Mutational analysis of a minibinder against an ArsR family regulator

The target is a DNA-binding transcriptional regulator of the ArsR family, from Actinomycetes.

Target sequence: MTADRAFDALADEVRREILSVLARHGECSAGDIAAKVGRVGRTTVSSHLRVLRTSGVVAERKAGRNRYYSLDSAGPARDALTFLQELFQSSLTELKTTAETTPAEPLPKHSGKAG

Starting binder sequence: SLREAFREWLEDKRREFNRIIRRVEAEGSPRSEALAAWLTEQFEEAMEEIREEREEIIREREEEARRRQ

The predicted pose of the binder on its target:
Amino acid sequence: MTADRAFDALADEVRREILSVLARHGECSAGDIAAKVGRVGRTTVSSHLRVLRTSGVVAERKAGRNRYYSLDSAGPARDALTFLQELFQSSLTELKTTAETTPAEPLPKHSGKAG
Amino acid sequence: SLREAFREWLEDKRREFNRIIRRVEAEGSPRSEALAAWLTEQFEEAMEEIREEREEIIREREEEARRRQ
């Protein structure tokens, strides 16, 4: 009954929100996560992080007395997370840069027409 | 046109994600299936945010061009 702990970890709505915060923002403290989720307190977030860490979905890194959490993945799942993180970051920067710096260069106006 | 380039960019990103997600799904475990579903949800959310932001930028460019006519 407990062989699929990672599957169970994704069934809870609050845990899915925590994972979304980590996917979007990268490594965060429990306090950062609680602030970003907004509808549950730090104690609840810490309890969910213990479940996520025990299940292998989240890694914990200690720096002195501080604890930081990140998504723990390997293989194709890591590739997918890297793609998403780049998409979130690049989309904001690329869209603004493209709009502000792209000249109104003519595209081929005759595409599909042989002349 | 800027709209056509954006549409092609969105399609390219979707094709690239689909290739990656098929590899996640191919691992075949309940964990990998749940993770793939969650990753897909994150991808679709990102694409919708990008589409909305890009449409506003395109609209502003089109309005600016009209003002110059």

All structures and outcomes described here are computational predictions, not measurements.

1. The first variant pairs L35Q with R68L. In the binder's second helix, L35 only grazes target L10 and A77, and R68 makes no lasting contact. The pair is predicted to help binding, and the variant becomes the parent sequence. The binder repositions, with Q35 hydrogen bonding to target D72 and the G56 backbone, and binder R31 forming a salt bridge to D72. These polar contacts probably outweigh a loosely seated leucine, although neither mutation is tested alone.

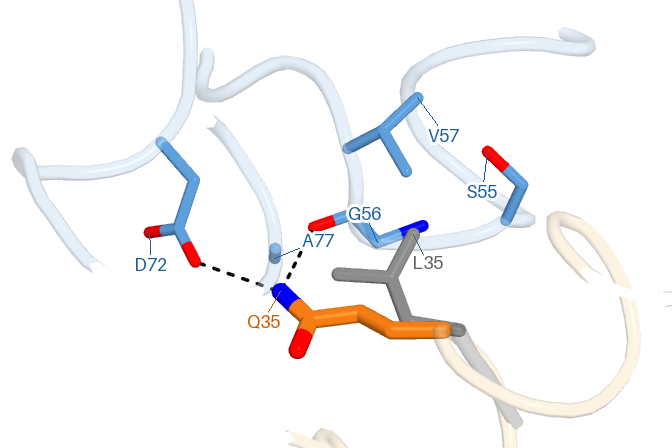
L35Q near target G56, D72 and A77, with the old side chain in gray (overlaid on the new pose), the new one in orange and target residues in blue. Throughout, dashed lines are the polar contacts of just the one model drawn; the text counts only contacts that most of the models share.

2. The mutation A5K modifies the first helix, where alanine lies just within reach of target T98 and T102. Predicted affinity holds steady, and the parent is retained. The longer lysine rests against both threonines, but this added contact appears to bring little by itself.

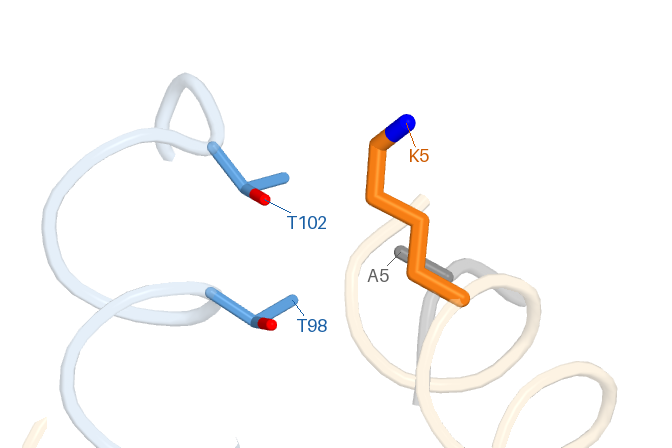
A5K beside target T98 and T102.

3. Variant W9Y/R61H replaces a tryptophan that contacts target S91, E94 and L95, hydrogen bonding to E94, and an arginine that bonds to the target backbone at A99 and T102. It shows essentially no change in computed affinity and is set aside. Y9 still meets E94 and L95, and H61 keeps the bond to A99, so the smaller residues seem to preserve enough of each role.

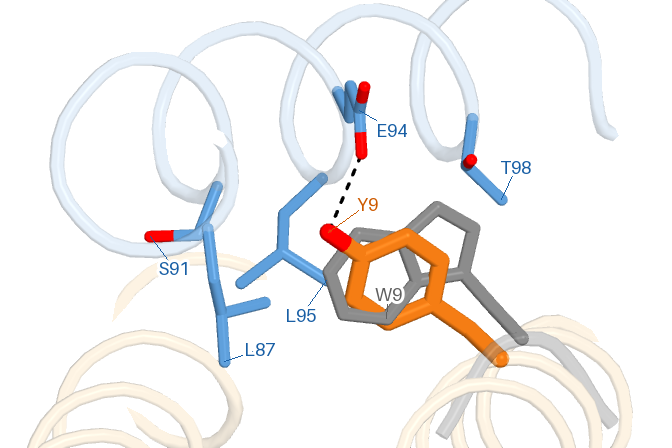
W9Y among target S91, E94 and L95.

4. The mutations S1V, L2M, F6Y and F43V are made together. Binder S1 grazes target T102 and E105, L2 meets target A99 and T102, F6 covers target L95 and T98, and F43 sits against target F83, L84 and L87. In silico, affinity declines sharply relative to the parent. In an altered pose, the mutated N-terminal residues largely leave the target, and V43 does not reach L87. Lost hydrophobic packing at both sites is a plausible cause.

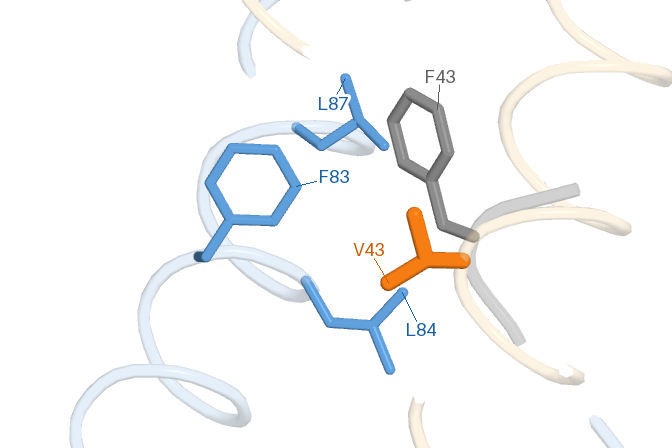
F43V facing target F83, L84 and L87.

5. The next variant combines S1F, at the loosely engaged N-terminus, with A46L, E53Q and I57L. Along the second helix, A46 contacts target L87 and F88, E53 target L92, and I57 target L95 and K96. The modelled interaction suffers. L46 gains no new partners, while Q53 loses L92 and L57 loses K96. Leucine may be too bulky for the alanine's place, but its effect cannot be separated from the others.

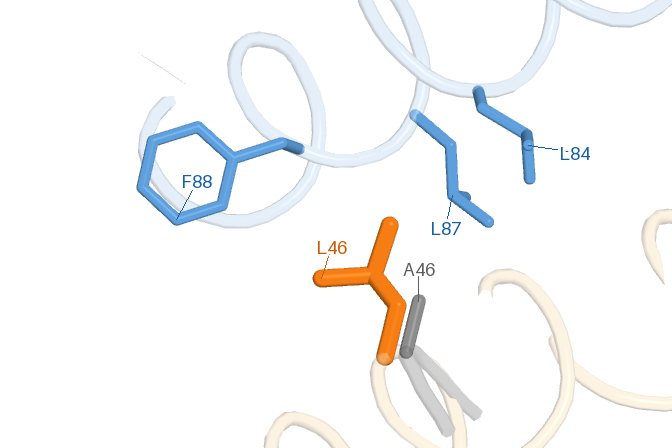
A46L beside target L84, L87 and F88.

6. Consider next S1G with F6K, which replace the terminal serine and the ring lying over target L95 and T98. Together they are predicted to hurt binding. Neither new residue holds a contact, and binder W9 also parts from L95. A charged lysine is probably a poor substitute for phenylalanine against this leucine.

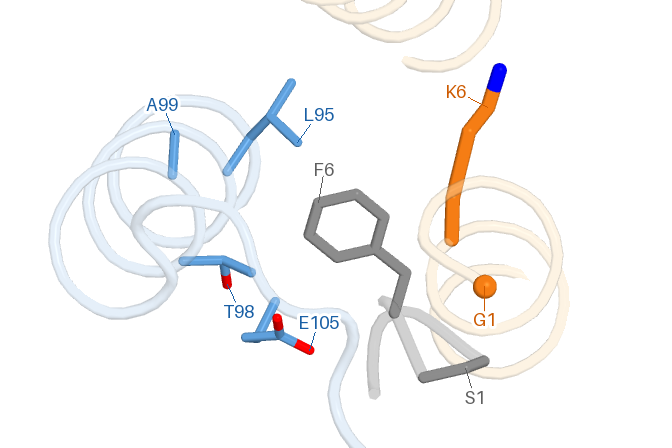
F6K and S1G with target L95, T98, A99 and E105.

7. Through K13R and F17N the binder is modified midway along its first helix. K13 lies against target F83 and L87 and forms a salt bridge with E94, while F17 contacts target F83 and L84. Predicted affinity falls. R13 keeps the nonpolar contacts but not the salt bridge, and the small, polar N17 reaches only F83. Either loss could account for the result.

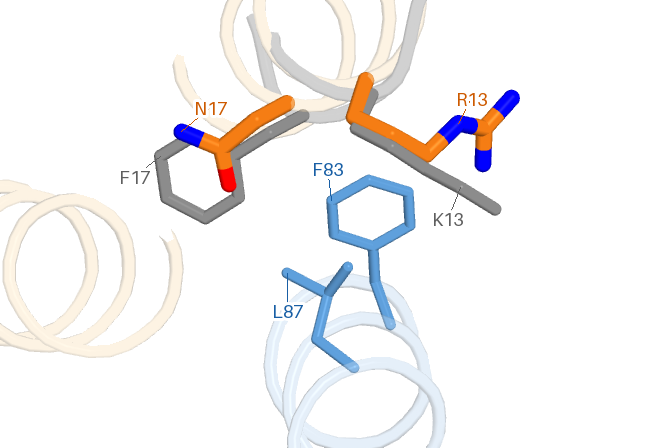
K13R and F17N near target F83 and L87, with the old binder overlaid on the new pose.

8. Variant S1T/Q35N/L39I/E53M alters the N-terminus, the glutamine bonded to target G56 and D72, the leucine seated on target A77, A80 and L81, and the glutamate beside target L92. The calculation gives a loss in affinity. As the binder moves, N35 bonds to the target V57 backbone in place of G56 and D72, I39 loses A77, and M53 turns to target L95. The shorter amide may be unable to span the glutamine's partners, though the other mutations could also contribute.

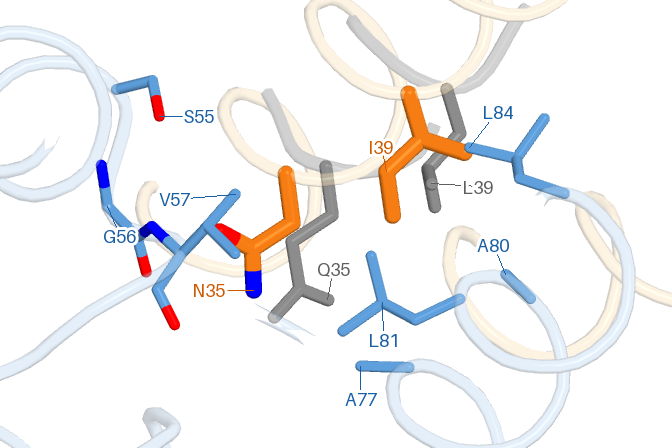
Q35N and L39I with target G56, V57, A77, A80 and L81.

9. The single mutation V24R replaces a first-helix valine that rests on target P76 and A77. In silico, affinity drops far below that of the parent. R24 retains only P76, and its binder neighbour R23 no longer lies against that proline. The site seems to suit a compact nonpolar residue and to accommodate a long, charged one poorly.

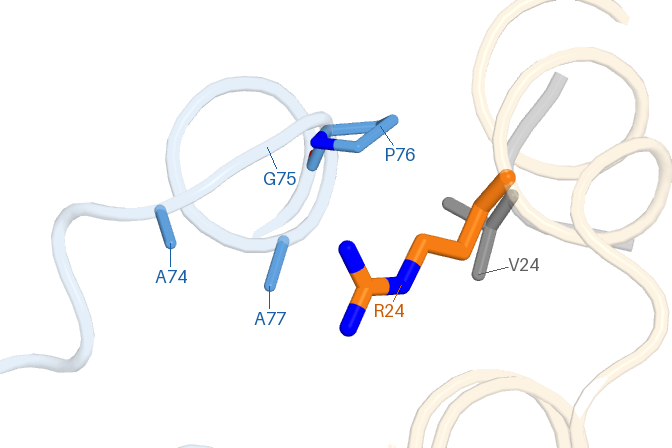
V24R near target P76 and A77, with the old binder overlaid on the new pose.

10. The mutation E53K reverses the charge of a residue lying against target L92. The modelled interaction is essentially unaffected, and the parent is kept. Lysine makes the same contact, which suggests that the aliphatic stem common to both residues matters more here than the charged tip.

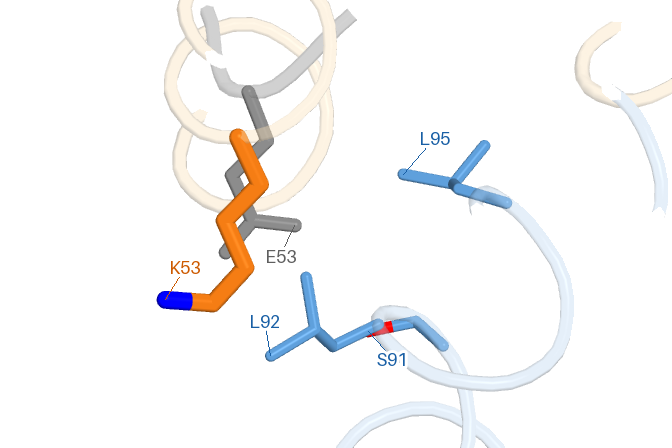
E53K beside target S91, L92 and L95.

11. We turn to I57L with R61H. Binder I57 contacts target L95 and K96, and R61 bonds to the target backbone at A99 and T102. The pair is not predicted to change binding appreciably and is not carried forward. L57 keeps the same partners, while H61 bonds to the backbone of target P103 and A104. This loop apparently offers alternative hydrogen bonds of similar value.

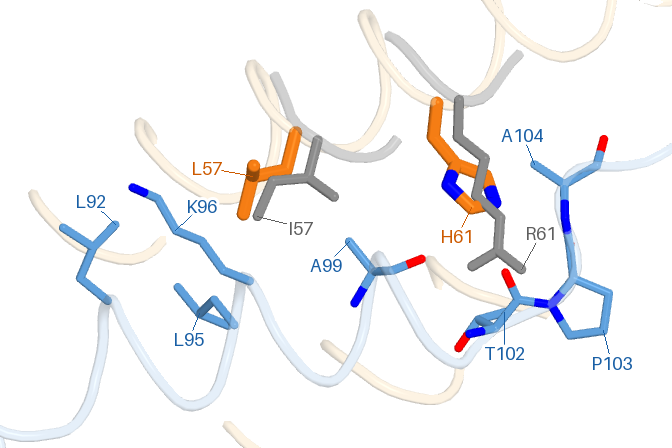
R61H and I57L with target L95, K96, A99, P103 and A104.

12. The binder is next modified through A5K, W9Y, A34R and R54Q. W9 engages target S91, E94 and L95, whereas the others only brush the target: A5 at T98 and T102, A34 at S55, and R54 at L95. Predicted affinity rises, and this becomes the parent sequence. K5 meets both threonines, Y9 hydrogen bonds to E94, R34 bonds to the target T54 backbone, and Q54 settles against L95. Because A5K and W9Y appeared earlier in neutral variants, A34R and R54Q are the likelier contributors, but a joint effect remains possible.

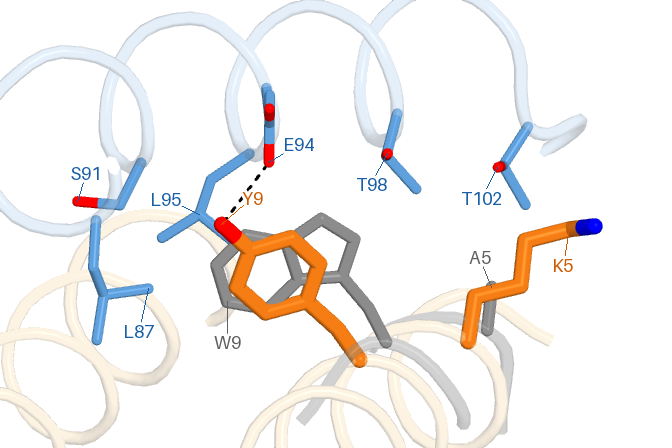
W9Y and A5K with target E94, L95, T98 and T102.

13. Variant S1N/F17I/E27M/Q42L replaces the ring of F17, which contacts target F83, and three lightly engaged residues: S1, E27 near target P76, and Q42 near target R15, L84 and F88. It registers a loss in computed affinity. Nonpolar contact nevertheless grows, with I17 on target A80, F83 and L84, M27 on P76, and L42 on target L19 and S20. The cost may lie elsewhere, since hydrogen bonds to the target backbone at T54 and S55 disappear and binder F43 leaves F83.

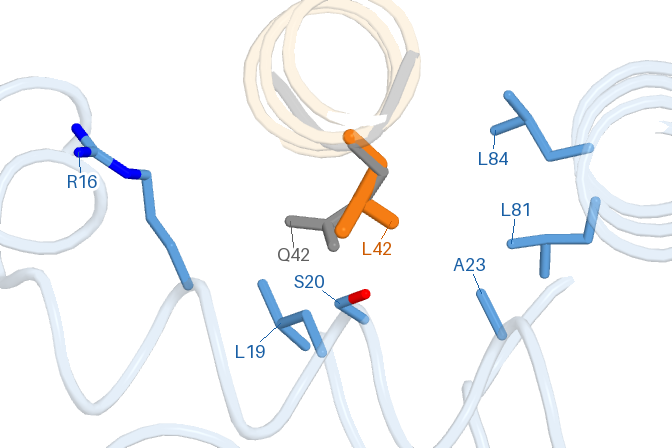
Q42L near target L19, S20 and L84, with the old binder overlaid on the new pose.

14. The mutation W38Y exchanges a second-helix tryptophan that contacts target R15, L52, S55 and V57. In silico, affinity improves over the parent, and the mutation is carried forward. Tyrosine keeps L52, S55 and V57 while releasing R15. Elsewhere, binder A46 gains contact with target L87, and binder E49 no longer sits near the similarly charged target D12. The smaller ring may allow the helix to seat more comfortably.

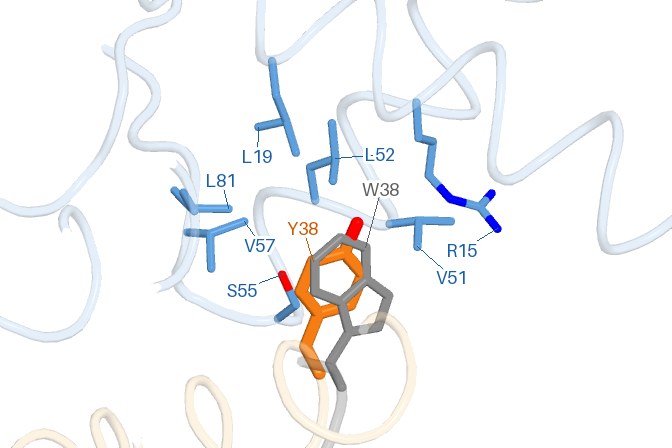
W38Y among target R15, L52, S55 and V57.

15. The pair Y9M and A65L alters a tyrosine that contacts target E94 and L95, hydrogen bonding to the former, and an alanine next to target L107. The predicted interaction suffers. M9 touches the same residues without the hydrogen bond, and L65 meets target E105 instead of L107. Since variant 3 tolerates losing that bond, removal of the aromatic ring or the change at position 65 may matter more.

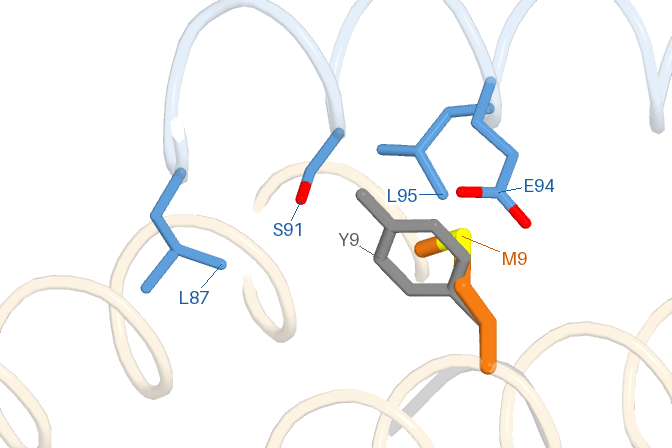
Y9M beside target S91, E94 and L95.

16. Consider now E16Q with Q35F. Binder E16 lies against target F83, and Q35 hydrogen bonds to the target backbone at S55 and G56. The combination is expected to hurt binding. Q16 keeps its contact, but F35 trades those bonds for packing among target L19, V57, A77 and L81. Binder R34 also loses target T54, and Y38 loses target L52, suggesting that the ring disturbs its neighbours as well as removing a polar anchor.

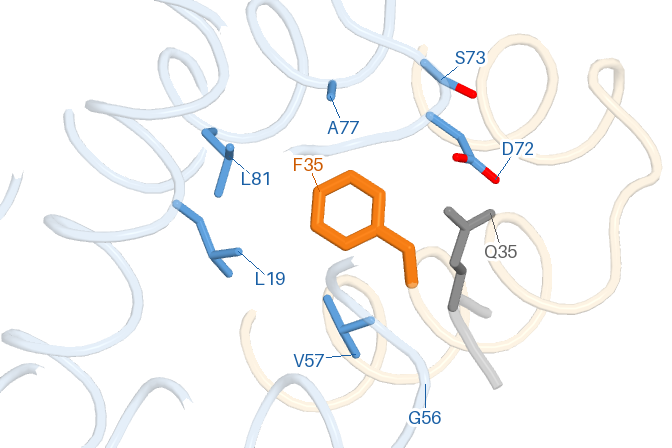
Q35F among target L19, V57, A77 and L81.

17. The mutations R23Y and Y38L modify both helices. R23 rests on target P76 and forms a salt bridge with D79, while Y38 contacts target L52, S55 and V57. Predicted affinity falls steeply. Y23 keeps P76 but cannot pair charges with D79, whereas L38 retains the tyrosine's partners and adds target R15. The broken salt bridge is the most visible explanation, although leucine may also fill the aromatic site less well.

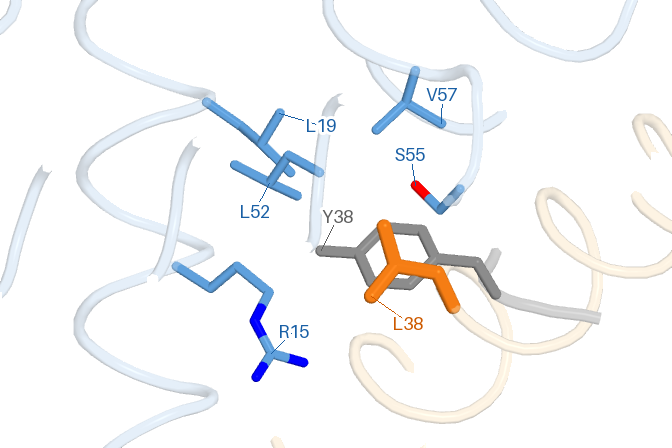
Y38L with target R15, L52, S55 and V57.

18. Variant L39F enlarges the residue seated on target A77, A80 and L81. It yields no appreciable change in computed affinity, so leucine stays. F39 additionally reaches target V57 and L84, but binder V24 loses A77, and the gains and losses may cancel.

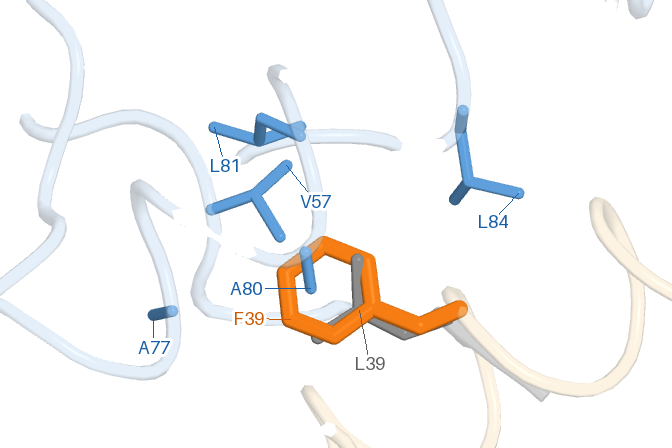
L39F among target V57, A77, A80, L81 and L84.

19. The mutations E41R and E45I replace two second-helix glutamates. E41 has no persistent partner, and E45 lies near target D12, which is also negatively charged. In silico, affinity improves over the parent, and both mutations are adopted. R41 forms a salt bridge with D12 despite the nearby target R15, I45 contacts target D12 and F88, and binder Q35 regains its bond to target D72. Exchanging repulsion for attraction around D12 probably explains the gain, though the two contributions are not separated.

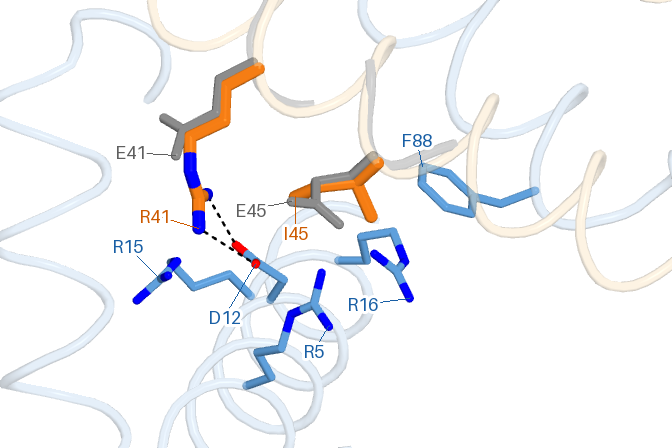
E45I and E41R near target D12, R15 and F88.

Variant 19 is the best design overall and is predicted to bind far better than the starting sequence. It carries A5K, W9Y, A34R, L35Q, W38Y, E41R, E45I, R54Q and R68L.

Final binder sequence: SLREKFREYLEDKRREFNRIIRRVEAEGSPRSERQAAYLTRQFEIAMEEIREEQEEIIREREEEARRLQ

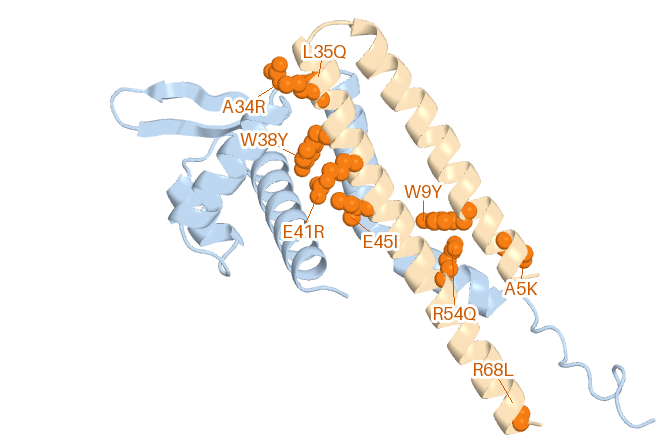
The final complex, with the target in pale blue, the binder in pale orange and side chains that differ from the start as orange spheres.

The predictions favor a binder that lays a nonpolar face along the target from P76 to L95. That face comprises aromatic residues at binder positions 6, 9, 17 and 43, aliphatic ones at 20 and 50, leucine or phenylalanine at 39, a compact valine at 24 and probably a small residue at 46. At position 38, facing target L52, S55 and V57, tyrosine is preferred to tryptophan. Around this core, the favored designs match the target's polar groups: glutamine at 35 for G56 and D72, arginine at 34 for the T54 backbone, and positive residues at 13, 23, 31 and 41 for E94, D79, D72 and D12, respectively. Binder positions 5, 53, 57 and 61 tolerate some variation.

Although many of these preferences are inferred from combined mutations, the predictions argue against acidic residues near target D12, charged or polar replacements at binder positions 6, 17 and 24, and added hydrophobic contact that comes at the expense of existing hydrogen bonds or salt bridges.